The binder covered a mixed surface on its target, a Bacteroidota protein annotated as SIGNAL peptide protein: a hydrophobic loop, the strands beside it, the start of the chain and a lysine-bearing polar patch. All structures and binding outcomes here were computed, and none has been measured.

Target sequence: MKILYTLLLSALYILPTYSTPISNNNPDAILGNWKTSEGTAVVQIYKQGNNYYGKIVWLKEPNNPTTGKPRVDAKNSNPAKRNSPLLGLVNLRNFSFHKNNSWKDGKIYDPKSGDDYSCKITMKDPNTIEVRGYIGISLLGRTDVWKRQSNL

Starting binder, a helical minibinder of 94 residues: SKEEIKKLKKEGREKLKELRKAYKELKKEVKKNFKKYSKEKQEYFTDLIELLKENLKMVYQLIKEEEDVDDFKEFLKEQELLKAYINNQIKKAQ

Folding the sequences together gives this model.
Amino acid sequence: MKILYTLLLSALYILPTYSTPISNNNPDAILGNWKTSEGTAVVQIYKQGNNYYGKIVWLKEPNNPTTGKPRVDAKNSNPAKRNSPLLGLVNLRNFSFHKNNSWKDGKIYDPKSGDDYSCKITMKDPNTIEVRGYIGISLLGRTDVWKRQSNL
Amino acid sequence: SKEEIKKLKKEGREKLKELRKAYKELKKEVKKNFKKYSKEKQEYFTDLIELLKENLKMVYQLIKEEEDVDDFKEFLKEQELLKAYINNQIKKAQ
């Protein structure tokens, strides 16, 4: 019985250094490219309708080094999706903006485990977001710190 | 308001004391019974204890950082849910 150690398992920390709170009522501040804390992926956050989504647009290792073929979503619970490339995978879904720089009620999919988690995102400054995946209650989860990537 | 947030922060600190007490009790119960557990149960509680340690640090930081009254009230509710979760895990550790 494993407790939550998915994509977020590689995160070693609890909270980043405190920064001055940004004033915002700008739901679209989260749009753009975000690099994960380990630097192994860039996720592009985009808007569809009134909700926010994310897709993997860059991987440090996009191909299996042994076979030379693209890395795929091999752990997906749906067998029909197990040969789909990780590059282009929609891994963030259905986030709604809430006040105070937070996007809530979303899901994060971790292709390493094939698991979905409840997720919320808080922007700490214009270039830093905390992506928190959790099970049931938000205080039972893990946080990964993503940095804005101005160039892809 | 600032006065309301100050009151909520005091309440948050009291709930964190309760969470820490429950966490210590869970660790005590797991230590007591550890060798009796299956390999899977040993791994489960080892991982859970580390996860809870990380999340209690976050609770401490949120008490210091959170200034929005409505968000703080939801956070207090979630502290109570977390306490109930830990108490259920203590039962499972027995």

The binder's second and third helices met around the target loop carrying I137, L139 and L140, while its aspartates D68, D70 and D71 faced target K99, N100 and K104. Each round made substitutions in the parent, the best design up to that point, and was judged against it.

## Round 1: N55→I/V59→D

N55→I/V59→D was predicted to make the binder hold the target far less tightly. In the parent's second helix, N55 hydrogen-bonded to target R132 and the G141 backbone, and V59 rested against target L139. The variant had no reliable pose. Isoleucine cannot make those bonds and aspartate puts charge beside a leucine, so either could have been responsible.

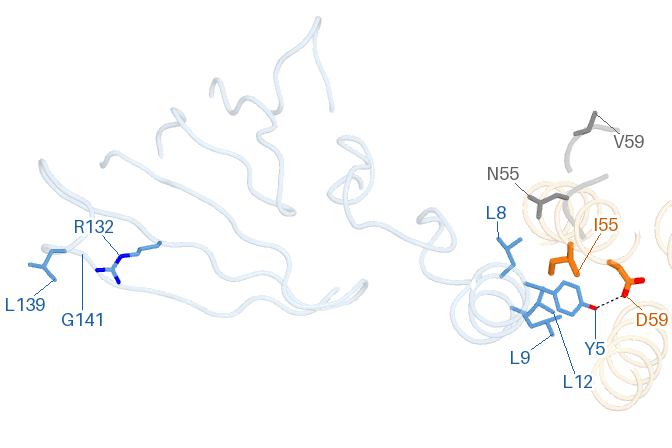
N55→I/V59→D near target R132, L139 and G141, with old side chains gray, new ones orange and target residues blue. These views use one predicted model apiece and draw its polar contacts as dashes; the text goes by what most predictions agree on, which may be fewer bonds.

## Round 2: K57→R/L82→E

The computed effect of K57→R/L82→E on binding was strongly unfavorable. Binder K57 had no persistent contact with the target, whereas L82, in the third helix, lay against target I137. The variant could not be placed with confidence. A carboxylate at that nonpolar contact was the likelier cause, though the pair was not separated.

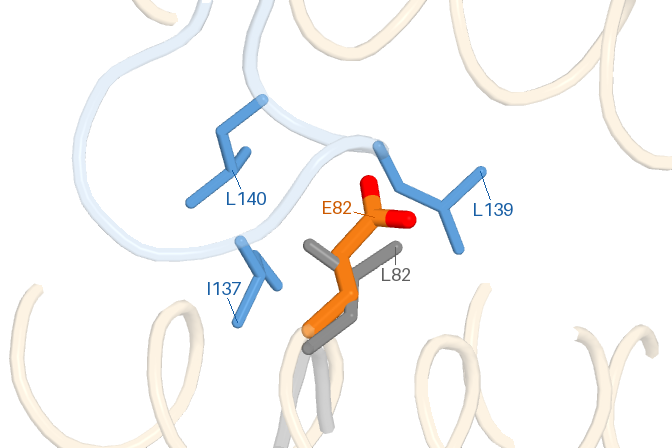
L82→E with target I137, L139 and L140.

## Round 3: M58→W/E65→I

Variant M58→W/E65→I showed a predicted gain in affinity and became the parent. Binder M58 had touched target R132 and L139; tryptophan kept R132 and reached L15, P16 and T143. E65 had made no lasting contact, but isoleucine settled against target P16, T17 and Y18. Binder Q61 and L62 also picked up P16. Together the substitutions apparently extended the second helix's nonpolar face over a further stretch of target loop.

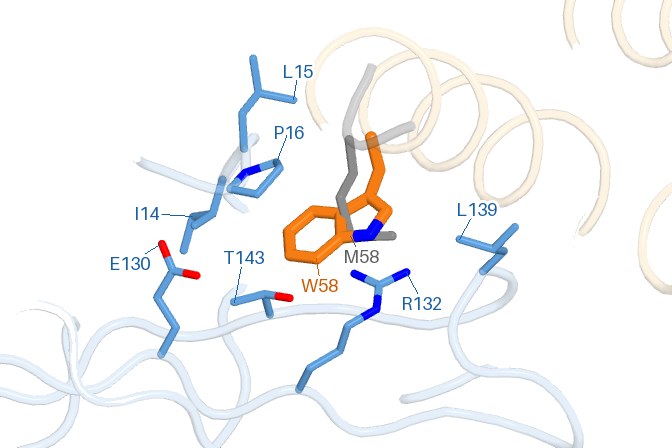
M58→W among target L15, P16, R132, L139 and T143.

## Round 4: F75→L

With F75→L, the binder was expected to stick about as well as before, and the parent was kept. Both side chains lay against target L139 from the third helix, suggesting that this contact did not need an aromatic ring.

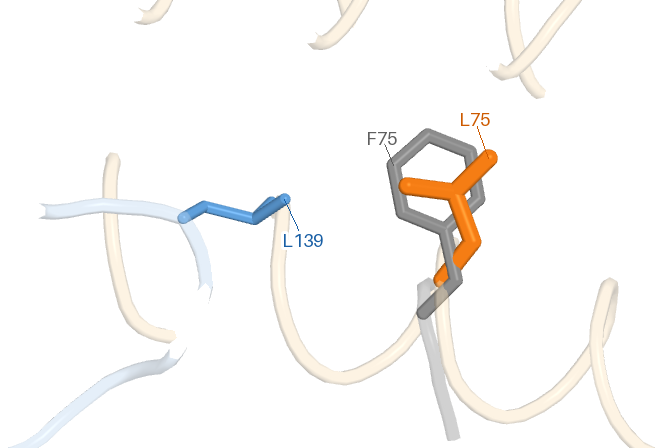
F75→L beside target L139.

## Round 5: L51→T/E78→S

L51→T/E78→S was strongly unfavorable for modelled binding. In the parent, L51 touched target I3, L140 and R142, while E78 hydrogen-bonded to target S138, including its backbone, and leaned on L139. No dependable pose emerged. Both replacements were shorter and may have fallen short of these partners.

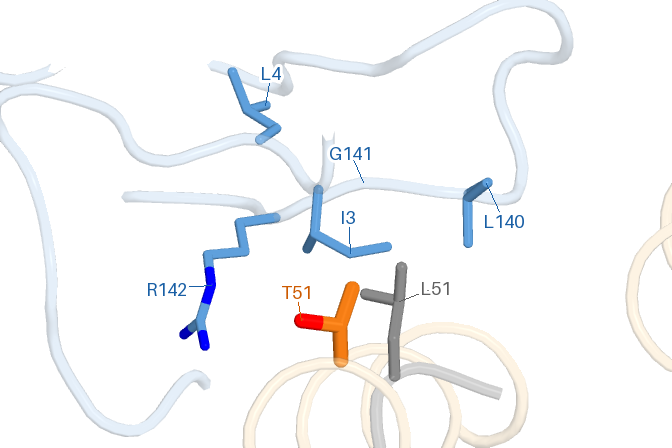
L51→T with target I3, L140 and R142.

## Round 6: N55→L

N55→L brought a large loss in predicted affinity. Binder N55 had sat against target L139 and L140 while hydrogen-bonding to R132 and the G141 backbone. Leucine is similar in size but lacks the amide, and the variant had no trustworthy pose. This single substitution suggested that the site needed polar bonds despite its hydrophobic neighbors.

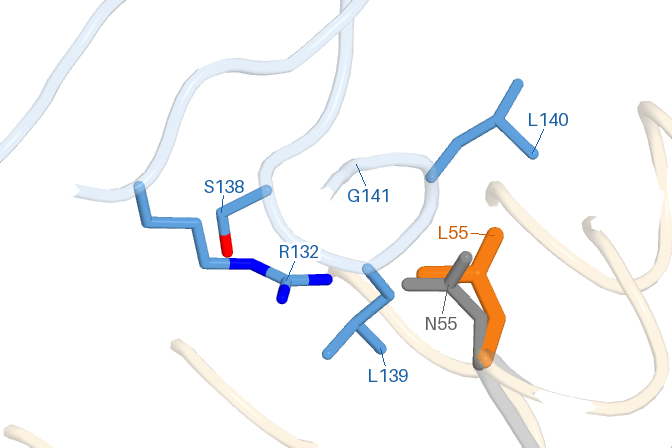
N55→L, overlaid on the parent's pose, with target R132, L139, L140 and G141.

## Round 7: W58→E

W58→E was predicted to make the binder stick less tightly. Glutamate only grazed target R132 and gave up the tryptophan's contacts with L15, P16 and T143. Binder Q61 and L62 lost P16 as well. An opposite charge near the arginine was evidently no replacement for a broad ring, which supported a contribution from W58 in round 3.

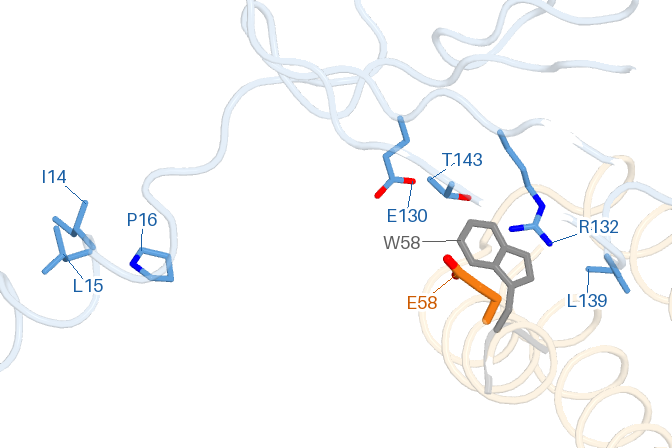
W58→E with target L15, P16, R132 and T143.

## Round 8: D71→L

The calculated effect of D71→L was highly unfavorable. Binder D71, near the start of the third helix, had hydrogen-bonded to target N100. Leucine still touched N100 but could not form that bond, and binder I65 lost target T17. Nonpolar contact seemed a poor exchange in this polar, positively charged patch.

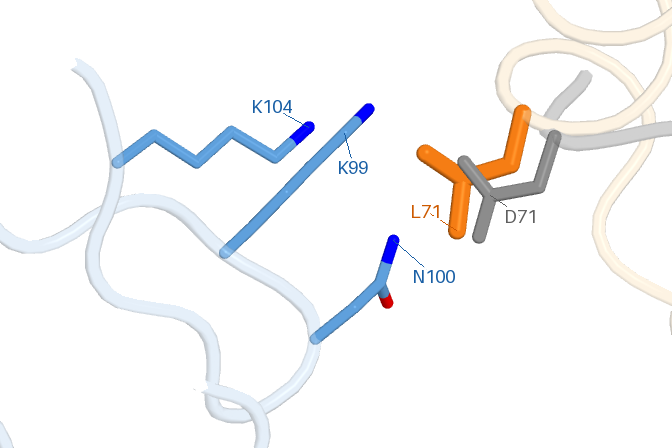
D71→L near target K99, N100 and K104.

## Round 9: L48→H

Variant L48→H gained predicted affinity and was carried forward as the parent, along with W58 and I65. Leucine and histidine both lay against target I3 from the second helix, so the contacts did not explain the improvement.

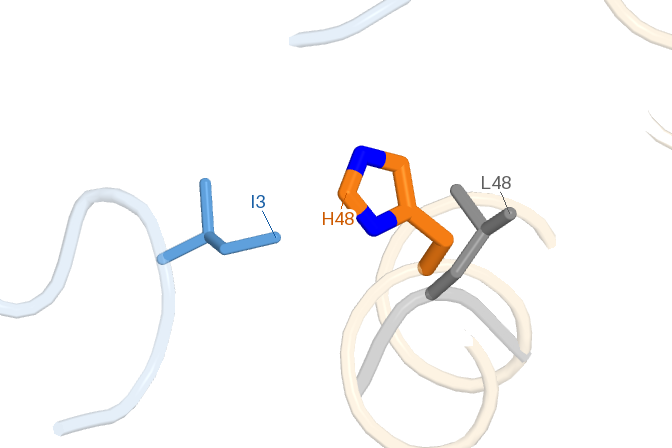
L48→H beside target I3.

## Round 10: L51→S/L82→G

L51→S/L82→G was expected to loosen binding greatly. The parent's L51 touched target L4 and L140, and its L82 touched I137 and L140. The variant's placement was unreliable. The substitutions removed nonpolar bulk from both helices around L140, and glycine may also have weakened the third helix; their shares could not be separated.

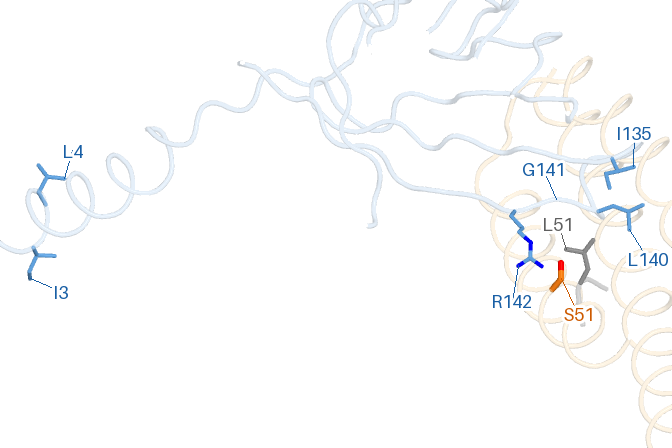
L51→S with target I3, L4 and L140.

## Round 11: L51→F

The computed effect of L51→F was roughly neutral, so leucine stayed. Phenylalanine kept target L4 and L140 and added I3, G141 and R142. Elsewhere, binder E78 gained target I137 and L82 gained L139, but D47 lost I3, L52 lost L140 and Q79 lost L139. The ring appeared to fit by redistributing the packing, with no net benefit.

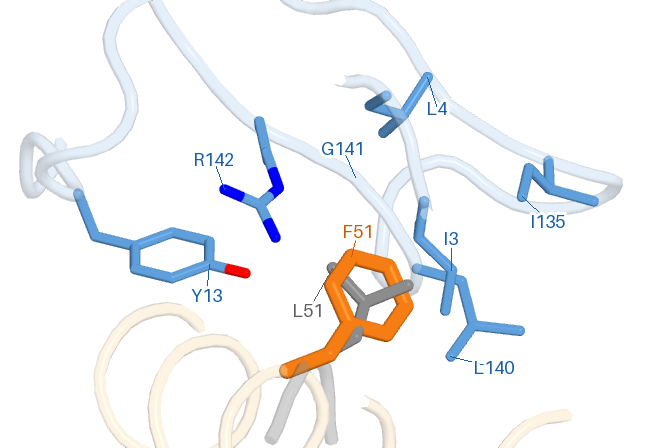
L51→F among target I3, L4, L140, G141 and R142.

## Round 12: E78→Y/Y85→K

Variant E78→Y/Y85→K suffered a steep loss in predicted affinity. Binder E78 had hydrogen-bonded to target S138, and Y85 had covered target L140. The modelled complex was too uncertain to give new contacts. A bulky ring may have disrupted the first interaction, or lysine may have been a poor cover for the leucine.

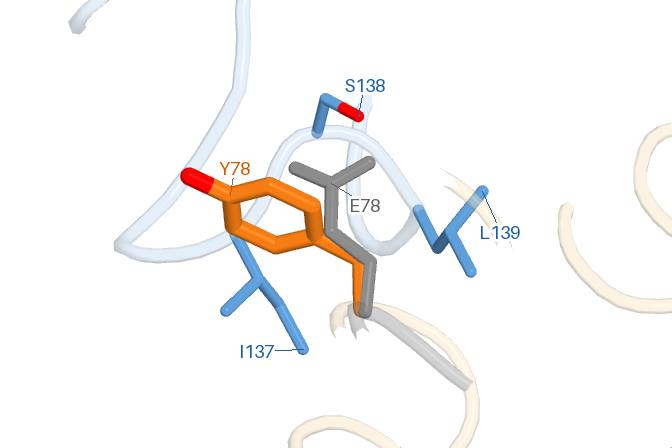
E78→Y, superimposed on the parent's pose, with target I137, S138 and L139.

## Round 13: K64→Y/E78→M

K64→Y/E78→M was predicted to make the binder hold much less firmly. Binder K64 had only brushed target Y18, and tyrosine found no stable partner. M78 lay against target I137 and L139 but lacked the hydrogen bond to S138. Binder D47 and H48 also lost target I3, and W58 lost L15. The missing bond was a plausible cause, though position 78 was never changed alone.

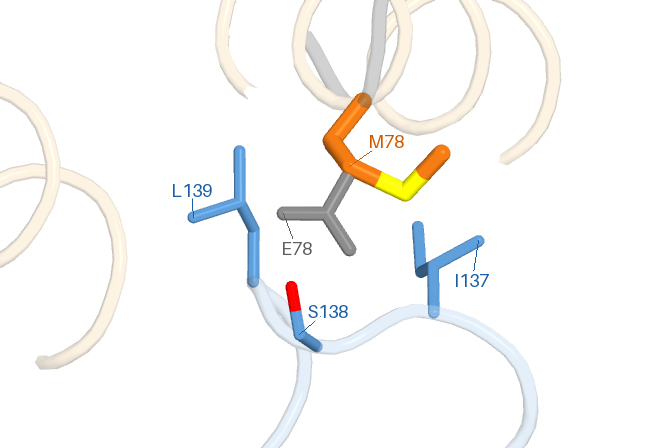
E78→M with target I137, S138 and L139.

## Round 14: N55→H/F75→S

N55→H/F75→S had a sharply unfavorable effect on computed binding. Both original residues touched target L139, and no credible pose remained after the change. Histidine can hydrogen-bond but may not have matched the asparagine's geometry at target R132 and G141. Serine also lacked the nonpolar bulk that leucine had preserved in round 4.

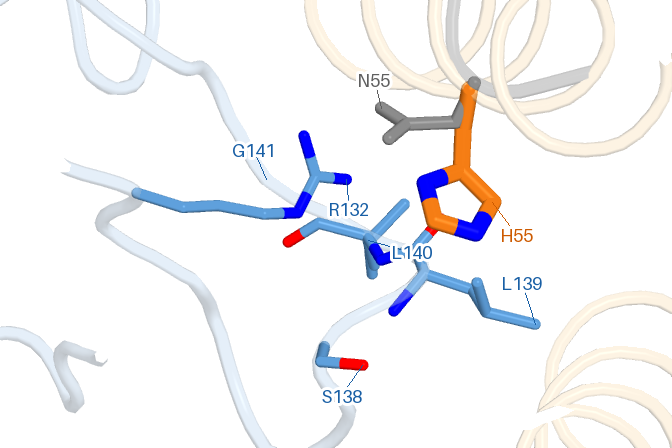
N55→H, placed on the parent's pose, with target R132, L139, L140 and G141.

## Round 15: D47→E/W58→M

Variant D47→E/W58→M showed a large predicted drop in affinity. Binder residue 47 shifted from target I3 to Y5. The restored methionine returned to target R132 and L139, abandoning I14, L15, P16 and T143, and binder L51, L52 and E54 lost contacts too. This agreed with round 7 on the tryptophan's value, although D47→E may have contributed.

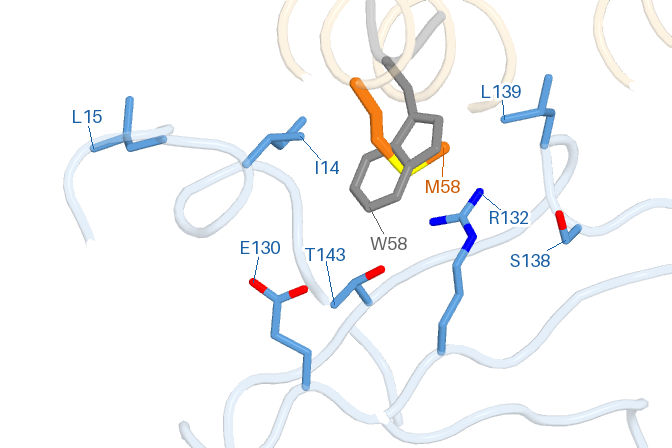
W58→M with target I14, L15, R132, L139 and T143.

## Round 16: L82→Y

L82→Y was expected to make the binder stick far less tightly. Tyrosine kept target L140 but traded I137 for L139. On the second helix, binder L51 lost target L4 and L140, and D47 lost I3. The larger side chain probably disturbed the way the two helices shared the loop.

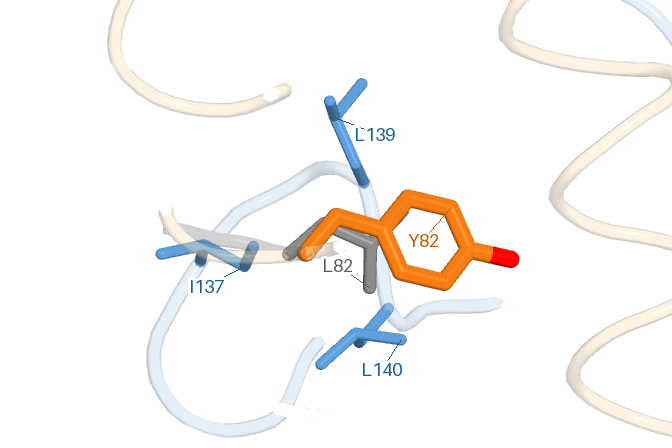
L82→Y with target I137, L139 and L140.

## The resulting design

The best design was the round 9 variant, carrying L48→H/M58→W/E65→I. It was predicted to bind far better than the starting binder, with a confidently modelled interface.

Final sequence: SKEEIKKLKKEGREKLKELRKAYKELKKEVKKNFKKYSKEKQEYFTDHIELLKENLKWVYQLIKIEEDVDDFKEFLKEQELLKAYINNQIKKAQ

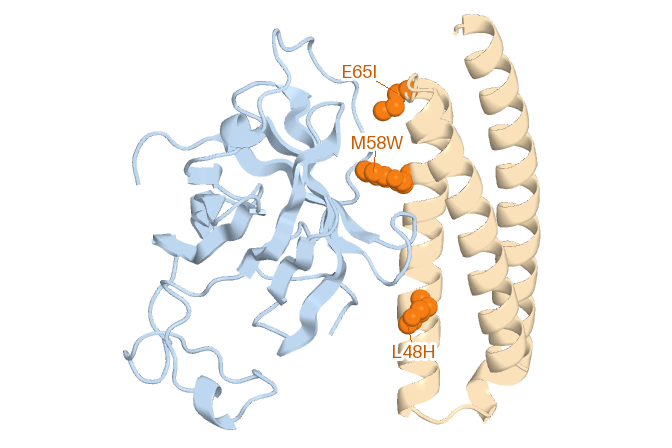
The whole final complex, with the target pale blue, the binder pale orange and the side chains that differ from the start as orange spheres.

## What the target wanted

The predictions favored nonpolar side chains around target I137, L139 and L140, supplied by binder L51, V59, F75, L82 and Y85. Positions 51 and 75 accepted either leucine or phenylalanine, but position 82 fared much better with leucine than tyrosine. Small or charged replacements in this group accompanied large predicted losses, always in paired substitutions.

They also favored specific polar partners: binder N55 for target R132 and the G141 backbone, D71 for target N100 and, on less direct evidence, E78 for target S138. Binder D68 and D70 formed salt bridges with target K99 but were never varied.

The predicted gains came with tryptophan at binder position 58 and isoleucine at 65, which together covered target I14 to Y18, and with histidine at 48, for unclear reasons. I65 was never tested alone. On these predictions, the changes to avoid are shrinking W58, crowding position 82 and trading the hydrogen bonds at 55 or 71 for hydrophobic side chains.